Client: The target is a PRC-barrel domain-containing protein from Sorangium cellulosum: MRLTYEQDVRGHSVVDAEGSVIGEVEQLYLDSESMRLAGLRIKLRSEAAEVLGVQHGLFRAGFLDVPAEAIQSLGQAVVLRIQARTLLTPPVSGRPGSPS

The starting antibody Fv is: VH: QVQLQQSGAEVKKPGESLKISCKGSGYSFTDSYIGWVRQMPGKGLEWMGIIYPRDSGTRYSPSFQGQVTISADKSISTAYMQWSSLKASDTAMYYCARMILGLQIKPLFEGGKNTYIWGQGTMVTVSS VL: DIQMTQSPSTLSASVGDRVTITCRASQSIVFLLAWYQQKPGKAPKLLIYQASRRQSGVPSRFSGSESGTEFTLTISSLQPDDFATYYCQQYLNLPLTFGQGTKLEIK

Backbone model:
């Protein structure tokens, strides 16, 4: 077992498949039936939030949720197997949102 | 329970117009995409286009751009597909579906509830 | 545009057999792939999404896997109810695209 409690993951940098640091882990999601990791909530850096079109501001951080399938490794940094821009839904004019 | 109810089968002649419907119930209609899929007799599935009912944003497959019109009336939770002039080659089964597009987070965190259901289909027959 | 090449086109098998159906994407779709089952005269039914996650109510004999741009649907022990046509679909980008389908027939 590499992780024993939240501080082993929460606050760690999140790096996409291109090596870009996009933010840090804010929260873990567990599947309540299987007790497996379902995903992560990422607190985005303002630069990444702007590029991804995620709402943010001076007093409100931008967040992005990713499923466990997008995670390559959980270590000193969380490495994603996808580029951050892959998380964008192609526009149909509005986007289906992350869970609100 | 989540349902998509499509309008009934149609028998038409070439050159006639047609509008078929897809009514959603059991969920918030503006919260998901509605896609349209054609299946010609004995053939596979072909994506035709997609609409986001909240703002009526619409994208078409290149193969169907200019051939059909996709629309929605969110006040009655209904999506539509419309032809101005049918051709015999339009003979097919037409499905609407709550279409999966891009990374899906909400169903993942809610235990994978079945939210991506299809309508029962509308058979359209166009013949002289 | 992302093309999905599905094989085989037709598969004959007996009840109790283990079968595999393969889909290959023309470019990376990461894990954004769905599998559908369709019986004659019926609408398609979602079986698997995100390459490997079973939809609610889908029997555990159905499983999906990915390796690079290749995706596999496996039925570990065929039941009579499983004879149908199966489609893969990528949902990374528009236009959404389906594989050509695999008709699974009783031998």
């Amino acid at each position: 077992m590499r992780l024993t409690y939240e501080q082993d993951v929460r606050g760690h940098s999140v790096v996409d498949a291109e090596g870009s640091v996009i933010g840090e882990v804010e929260q873990l999601y567990l599947d309540s039936e299987s007790m497996r990791l379902a995903g992560l909530r990422i607190k985005l850096r303002s630069e990444a939030a702007e590029v991804l079109g995620v709402q943010h501001g001076l007093f409100r951080a931008g967040f992005l949720d990713v499923p466990a399938e997008a995670i390559q490794s959980l270590g000193q940094a969380v490495v994603l197997r996808i580029q951050a821009r892959t998380l964008l839904t192609p526009p149909v004019s509005g986007r289906p949102g992350s869970p609100s | 329970q989540v349902q998509l109810q499509q309008s009934g089968a149609e028998v038409k002649k070439p050159g006639e117009s047609l509008k078929i419907s897809c009514k959603g119930s059991g969920y918030s209609f503006t919260d998901s995409y509605i896609g349209w899929v054609r299946q010609m007799p004995g053939k596979g599935l072909e994506w035709m286009g997609i609409i986001y009912p909240r703002d009526s944003g619409t994208r078409y497959s290149p193969s169907f751009q200019g051939q059909v019109t996709i629309s929605a009336d969110k006040s009655i939770s209904t999506a539509y597909m419309q032809w101005s002039s049918l051709k015999a080659s339009d003979t097919a089964m037409y499905y609407c579906a709550r279409m999966i597009l891009g990374l899906q987070i909400k169903p993942l965190f809610e235990g994978g509830k079945n939210t991506y259901i299809w309508g029962q289909g509308t058979m359209v027959t166009v013949s002289s | 545009d992302i093309q999905m090449t599905q094989s085989p086109s037709t598969l004959s098998a007996s009840v109790g057999d283990r079968v595999t159906i393969t889909c290959r994407a023309s470019q990376s779709i990461v894990f954004l792939l769905a599998w559908y089952q369709q019986k004659p005269g019926k609408a398609p039914k979602l079986l698997i999404y995100q390459a490997s996650r079973r939809q609610s109510g889908v029997p555990s004999r159905f499983s999906g896997s990915e390796s690079g741009t290749e995706f596999t649907l496996t039925i570990s022990s065929l039941q009579p109810d499983d004879f149908a046509t199966y489609y893969c679909q990528q949902y990374l980008n528009l236009p959404l695209t389906f594989g050509q389908g695999t008709k699974l027939e009783i031998k």

Where do they meet?

Consultant: The light chain faces target Pro67, Glu69, Ala70, Arg81 and Ile82. Heavy CDR-H3 covers target Tyr29, Asp65 to Pro67, Thr89 and Pro90, while the other heavy loops meet target Pro91 to Gly94. Numbering is sequential along each chain, and antibody residues are marked heavy or light. None of these antibodies has been made or assayed, so structures and outcomes alike are predictions.

Client: What does light Phe31Ile do?

Consultant: It is predicted to bind far worse. In CDR-L1, light Phe31 rests against target Pro67, Glu69 and Ala70. With isoleucine, the antibody cannot be placed reliably, which suggests that a branched aliphatic group is a poor substitute for the flat ring.

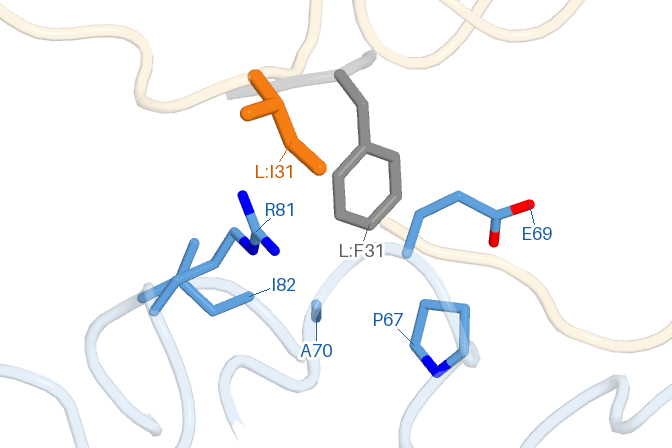
Light Phe31Ile beside target Pro67, Glu69 and Ala70, with the old side chain gray, the new one orange and target residues blue. These views use one predicted model apiece and draw its polar contacts as dashes; the description keeps to bonds found in a majority of the models.

Client: And heavy Gly57Ser, in CDR-H2?

Consultant: The prediction is about level. Glycine grazes target Val92 and Ser93, and serine settles against Val92. That small contact brings no evident benefit, so glycine stays.

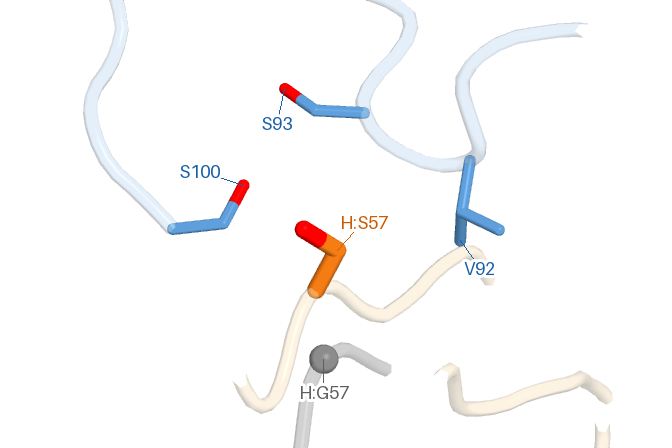
Heavy Gly57Ser near target Val92 and Ser93.

Client: What about nearby heavy Asp55Ser?

Consultant: Predicted binding is essentially unchanged. Aspartate hydrogen-bonds to target Ser93 and the Gly94 backbone, whereas serine only brushes Ser93. Those bonds may be worth little because water competes for them. The edit is not kept.

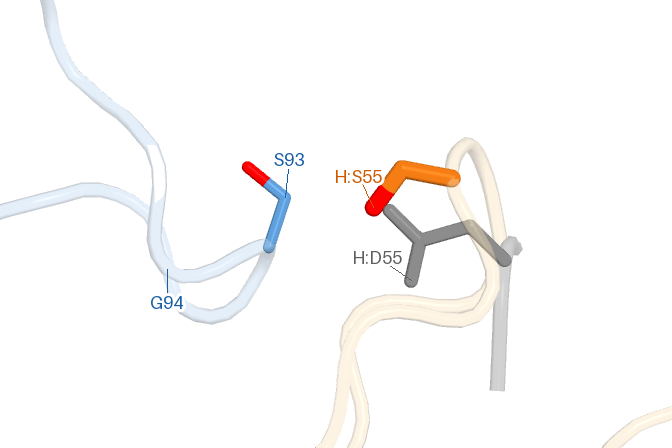
Heavy Asp55Ser with target Ser93 and Gly94.

Client: How does light Phe31Lys fare?

Consultant: It comes out far behind in the prediction. Lysine could in principle pair with target Glu69, but no dependable binding arrangement emerges. A positive charge apparently cannot replace the ring's packing on target Pro67, Glu69 and Ala70.

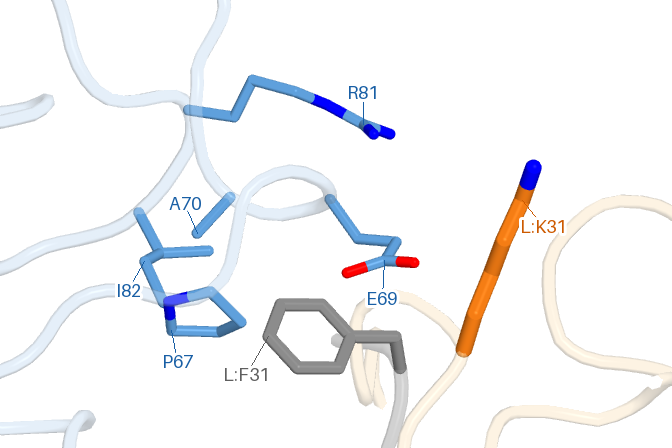
Light Phe31Lys near target Pro67, Glu69 and Ala70.

Client: And heavy Leu103Ile, in CDR-H3?

Consultant: That is a predicted gain, and this variant becomes the working design. Leucine lies against target Pro67; isoleucine keeps that contact and also reaches Thr86 and Leu87. The side chains are equal in size, so branching nearer the backbone probably suits this largely nonpolar patch.

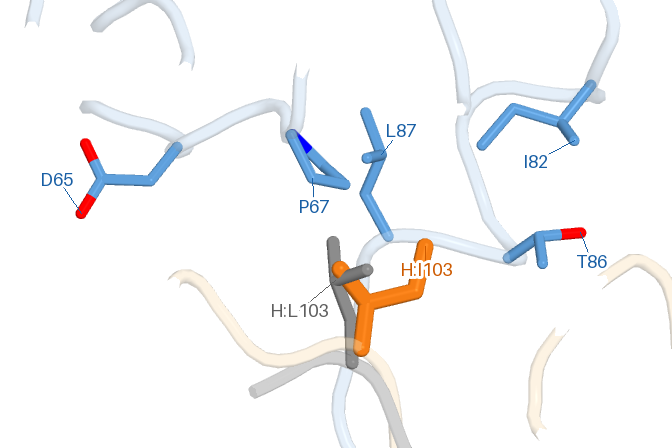
Heavy Leu103Ile among target Pro67, Thr86 and Leu87.

Client: On that background, what does light Phe31Val do?

Consultant: It brings a large predicted loss. The ring's contacts with target Pro67, Glu69 and Ala70 give way to an uncertain placement of the antibody. Valine is hydrophobic, but presumably too small to span that surface.

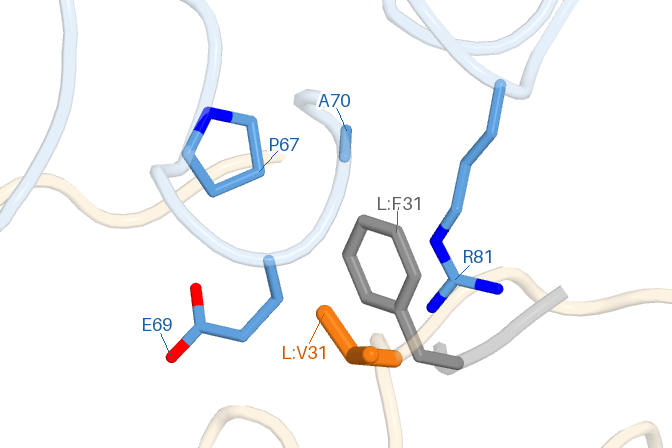
Light Phe31Val beside target Pro67, Glu69 and Ala70.

Client: What about light Arg53Met, in CDR-L2?

Consultant: This variant is predicted to bind far worse. Arginine forms a salt bridge with target Glu69, hydrogen-bonds to the Ala38 backbone and packs against both residues. Methionine yields no trustworthy complex, plausibly because it has length but neither the charge nor the hydrogen-bond donors.

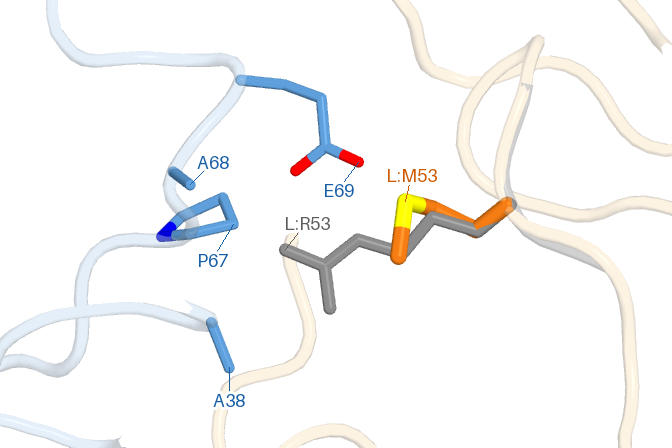
Light Arg53Met, overlaid on the earlier design's pose, near target Ala38 and Glu69.

Client: And light Gln50Tyr, in the same loop?

Consultant: It comes out ahead in the prediction and joins the working design. Glutamine hydrogen-bonds to target Glu69, while tyrosine lies against both Glu69 and Pro67. The antibody also shifts, and light Phe31 gains contact with target Arg81. Aromatic rings often pack well on proline, though the repositioning may contribute too.

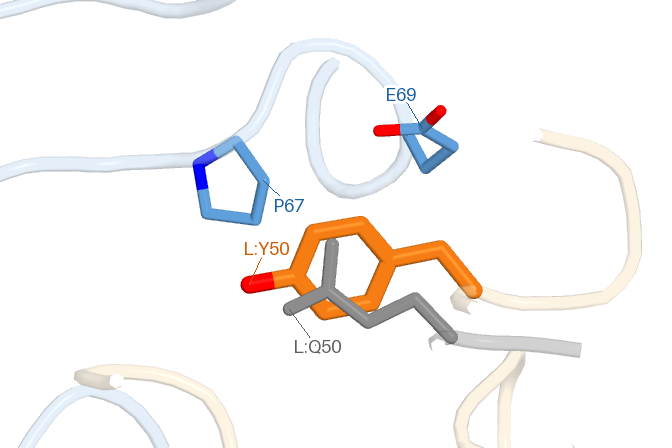
Light Gln50Tyr with target Pro67 and Glu69.

Client: What happens with light Phe31His?

Consultant: Predicted binding is far worse. Phenylalanine now touches target Pro67, Glu69, Ala70 and Arg81, and histidine leaves the binding geometry unresolved. Taken with isoleucine, lysine and valine, this smaller, more polar ring suggests that the site needs size, flatness and hydrophobicity together.

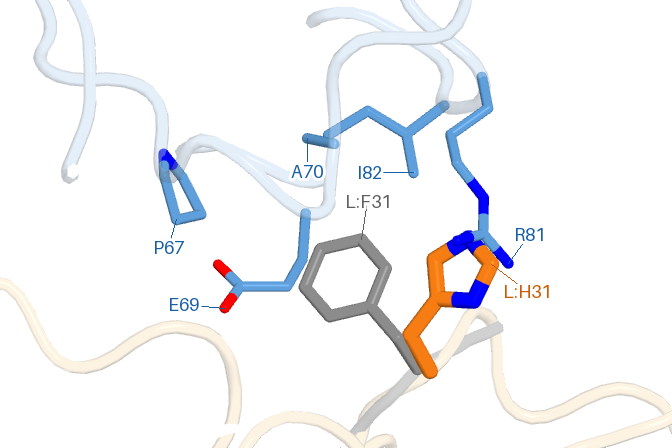
Light Phe31His, overlaid on the earlier design's pose, near target Pro67, Glu69, Ala70 and Arg81.

Client: And light Tyr50Asp?

Consultant: The predicted loss is large, so tyrosine stays. Aspartate still touches target Glu69 but gives up Pro67, and light Arg53 loses its hold on target Ala38. Repulsion between the neighboring carboxylates is a likely cause, and added heavy-chain contacts do not compensate.

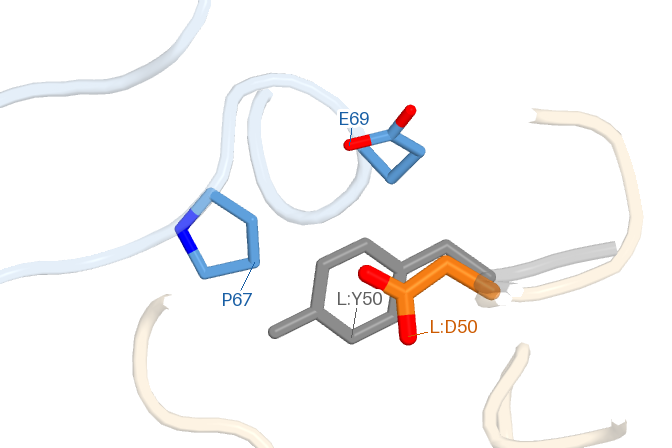
Light Tyr50Asp beside target Pro67 and Glu69.

Client: How about heavy Leu101Tyr, in CDR-H3?

Consultant: It is predicted to bind better and is carried forward. Both side chains rest on target Pro90, but tyrosine adds a hydrogen bond to the Pro91 backbone. Proline-rich loops offer nonpolar rings beside free carbonyls, which may explain why a ring bearing a hydroxyl suits this one.

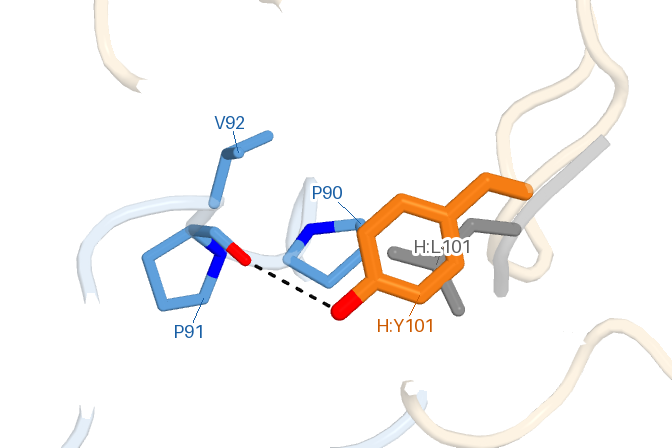
Heavy Leu101Tyr along target Pro90, Pro91 and Val92.

Client: What does light Arg53Lys do?

Consultant: It comes out behind in the prediction. Lysine only skims target Glu69, without arginine's salt bridge or its bond to the Ala38 backbone, and light Phe31 slips off target Pro67. Charge alone seems insufficient, since arginine's longer, forked side chain can engage both partners at once.

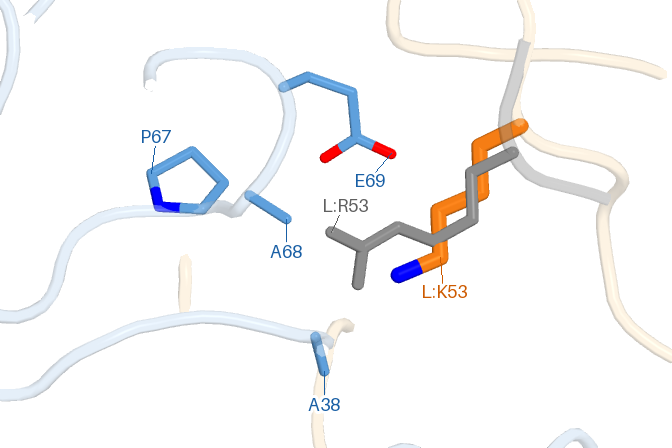
Light Arg53Lys near target Ala38, Pro67 and Glu69.

Client: And light Leu94Tyr, in CDR-L3?

Consultant: That is a predicted loss. Either residue makes only glancing contact with target Pro91 and Val92, but in the variant heavy Tyr101 loses its hydrogen bond to target Pro91. The added bulk may disturb that neighboring interaction while contributing little itself.

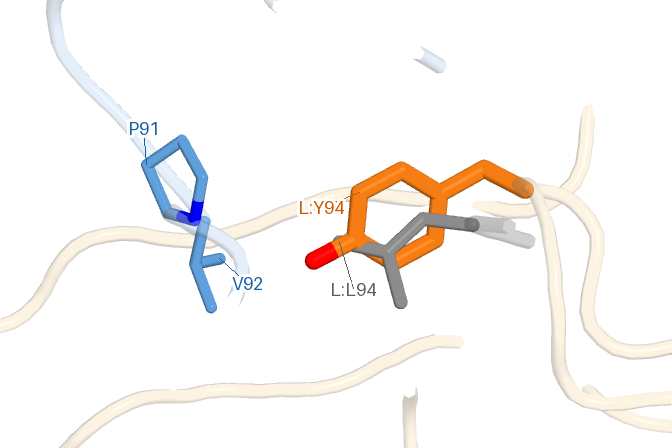
Light Leu94Tyr beside target Pro91 and Val92.

Client: What about the reversal, heavy Ile103Leu?

Consultant: It is predicted to bind worse, so isoleucine remains. Here both isomers touch target Pro67 and Leu87, and leucine adds a backbone hydrogen bond to Thr89. However, heavy Tyr33 loses its bond to target Pro90. Heavy Tyr101 moves its packing from target Pro90 to Thr89, and its hydrogen bond from target Pro91 to Pro90. Isoleucine's advantage may therefore lie partly in how its neighbors sit on the target loop.

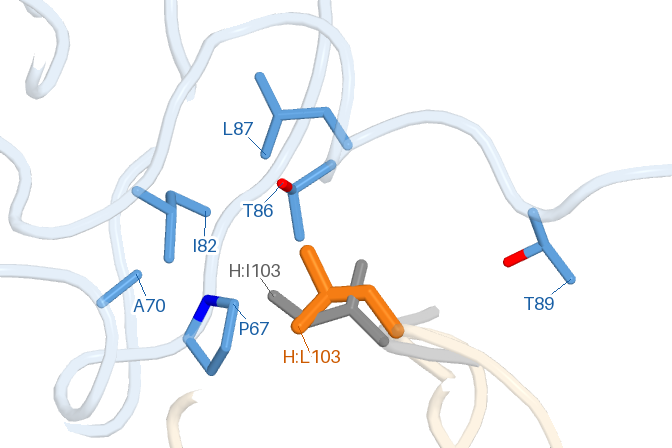
Heavy Ile103Leu among target Pro67, Leu87 and Thr89.

Client: How does light Ser56His fare?

Consultant: It makes no appreciable predicted difference and is not adopted. This CDR-L2 serine scarcely reaches target Glu33, and histidine finds no lasting contact, as fits a position at the interface's edge.

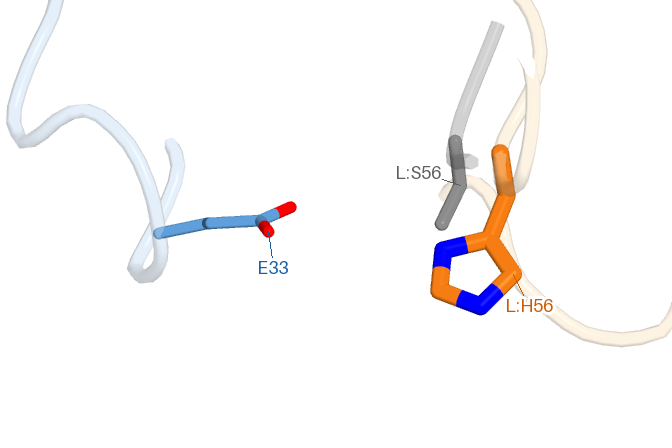
Light Ser56His near target Glu33.

Client: And light Arg53Tyr?

Consultant: It falls behind in the prediction. Tyrosine hydrogen-bonds to target Asp31 but abandons Ala38 and Glu69. The heavy chain gains contacts around target Thr89, while heavy Tyr33 and heavy Tyr101 lose their bonds to target Pro90 and Pro91, respectively. As with methionine and lysine, nothing appears to replace arginine's bridging role.

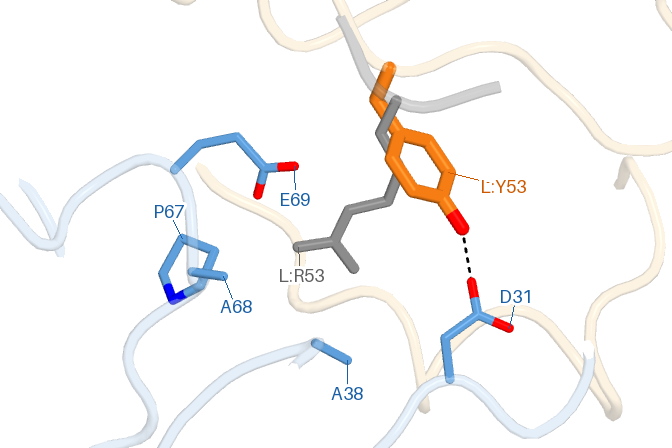
Light Arg53Tyr with target Asp31, Ala38 and Glu69.

Client: Which design is best overall?

Consultant: The one combining heavy Leu101Tyr/Leu103Ile with light Gln50Tyr. It is predicted to bind far better than the start, with a confidently modelled interface. Its sequence is: VH: QVQLQQSGAEVKKPGESLKISCKGSGYSFTDSYIGWVRQMPGKGLEWMGIIYPRDSGTRYSPSFQGQVTISADKSISTAYMQWSSLKASDTAMYYCARMIYGIQIKPLFEGGKNTYIWGQGTMVTVSS VL: DIQMTQSPSTLSASVGDRVTITCRASQSIVFLLAWYQQKPGKAPKLLIYYASRRQSGVPSRFSGSESGTEFTLTISSLQPDDFATYYCQQYLNLPLTFGQGTKLEIK

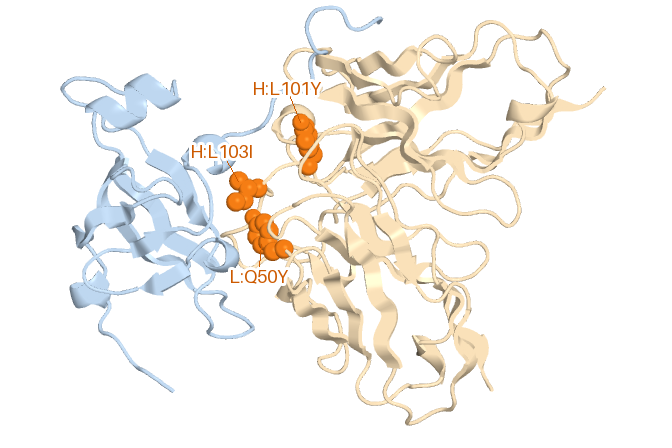
The whole final complex, with the target pale blue, the antibody pale orange, and heavy Leu101Tyr/Leu103Ile and light Gln50Tyr as orange spheres.

Client: So what does this target want from a binder?

Consultant: The predictions favor shape-matched packing around target Pro67, from the aromatic rings of light Phe31 and light Tyr50 and the branched heavy Ile103. They favor light Arg53 to link target Glu69 with the Ala38 backbone, and heavy Tyr101 to combine packing and hydrogen bonding at target Pro90 and Pro91.

The modelled interface also includes heavy Phe109 against the target's strands, heavy Gln104 and heavy Arg59 bonding to its backbone, heavy Tyr33 on target Val92, and light Glu66 paired with target Arg81, though no variant probes those positions.

The predictions argue against smaller or more polar replacements for light Phe31, a negative charge beside target Glu69, swapping light Arg53 even for lysine, and tyrosine's bulk at light 94. The edits at heavy 55, heavy 57 and light 56 leave predicted binding about where it is.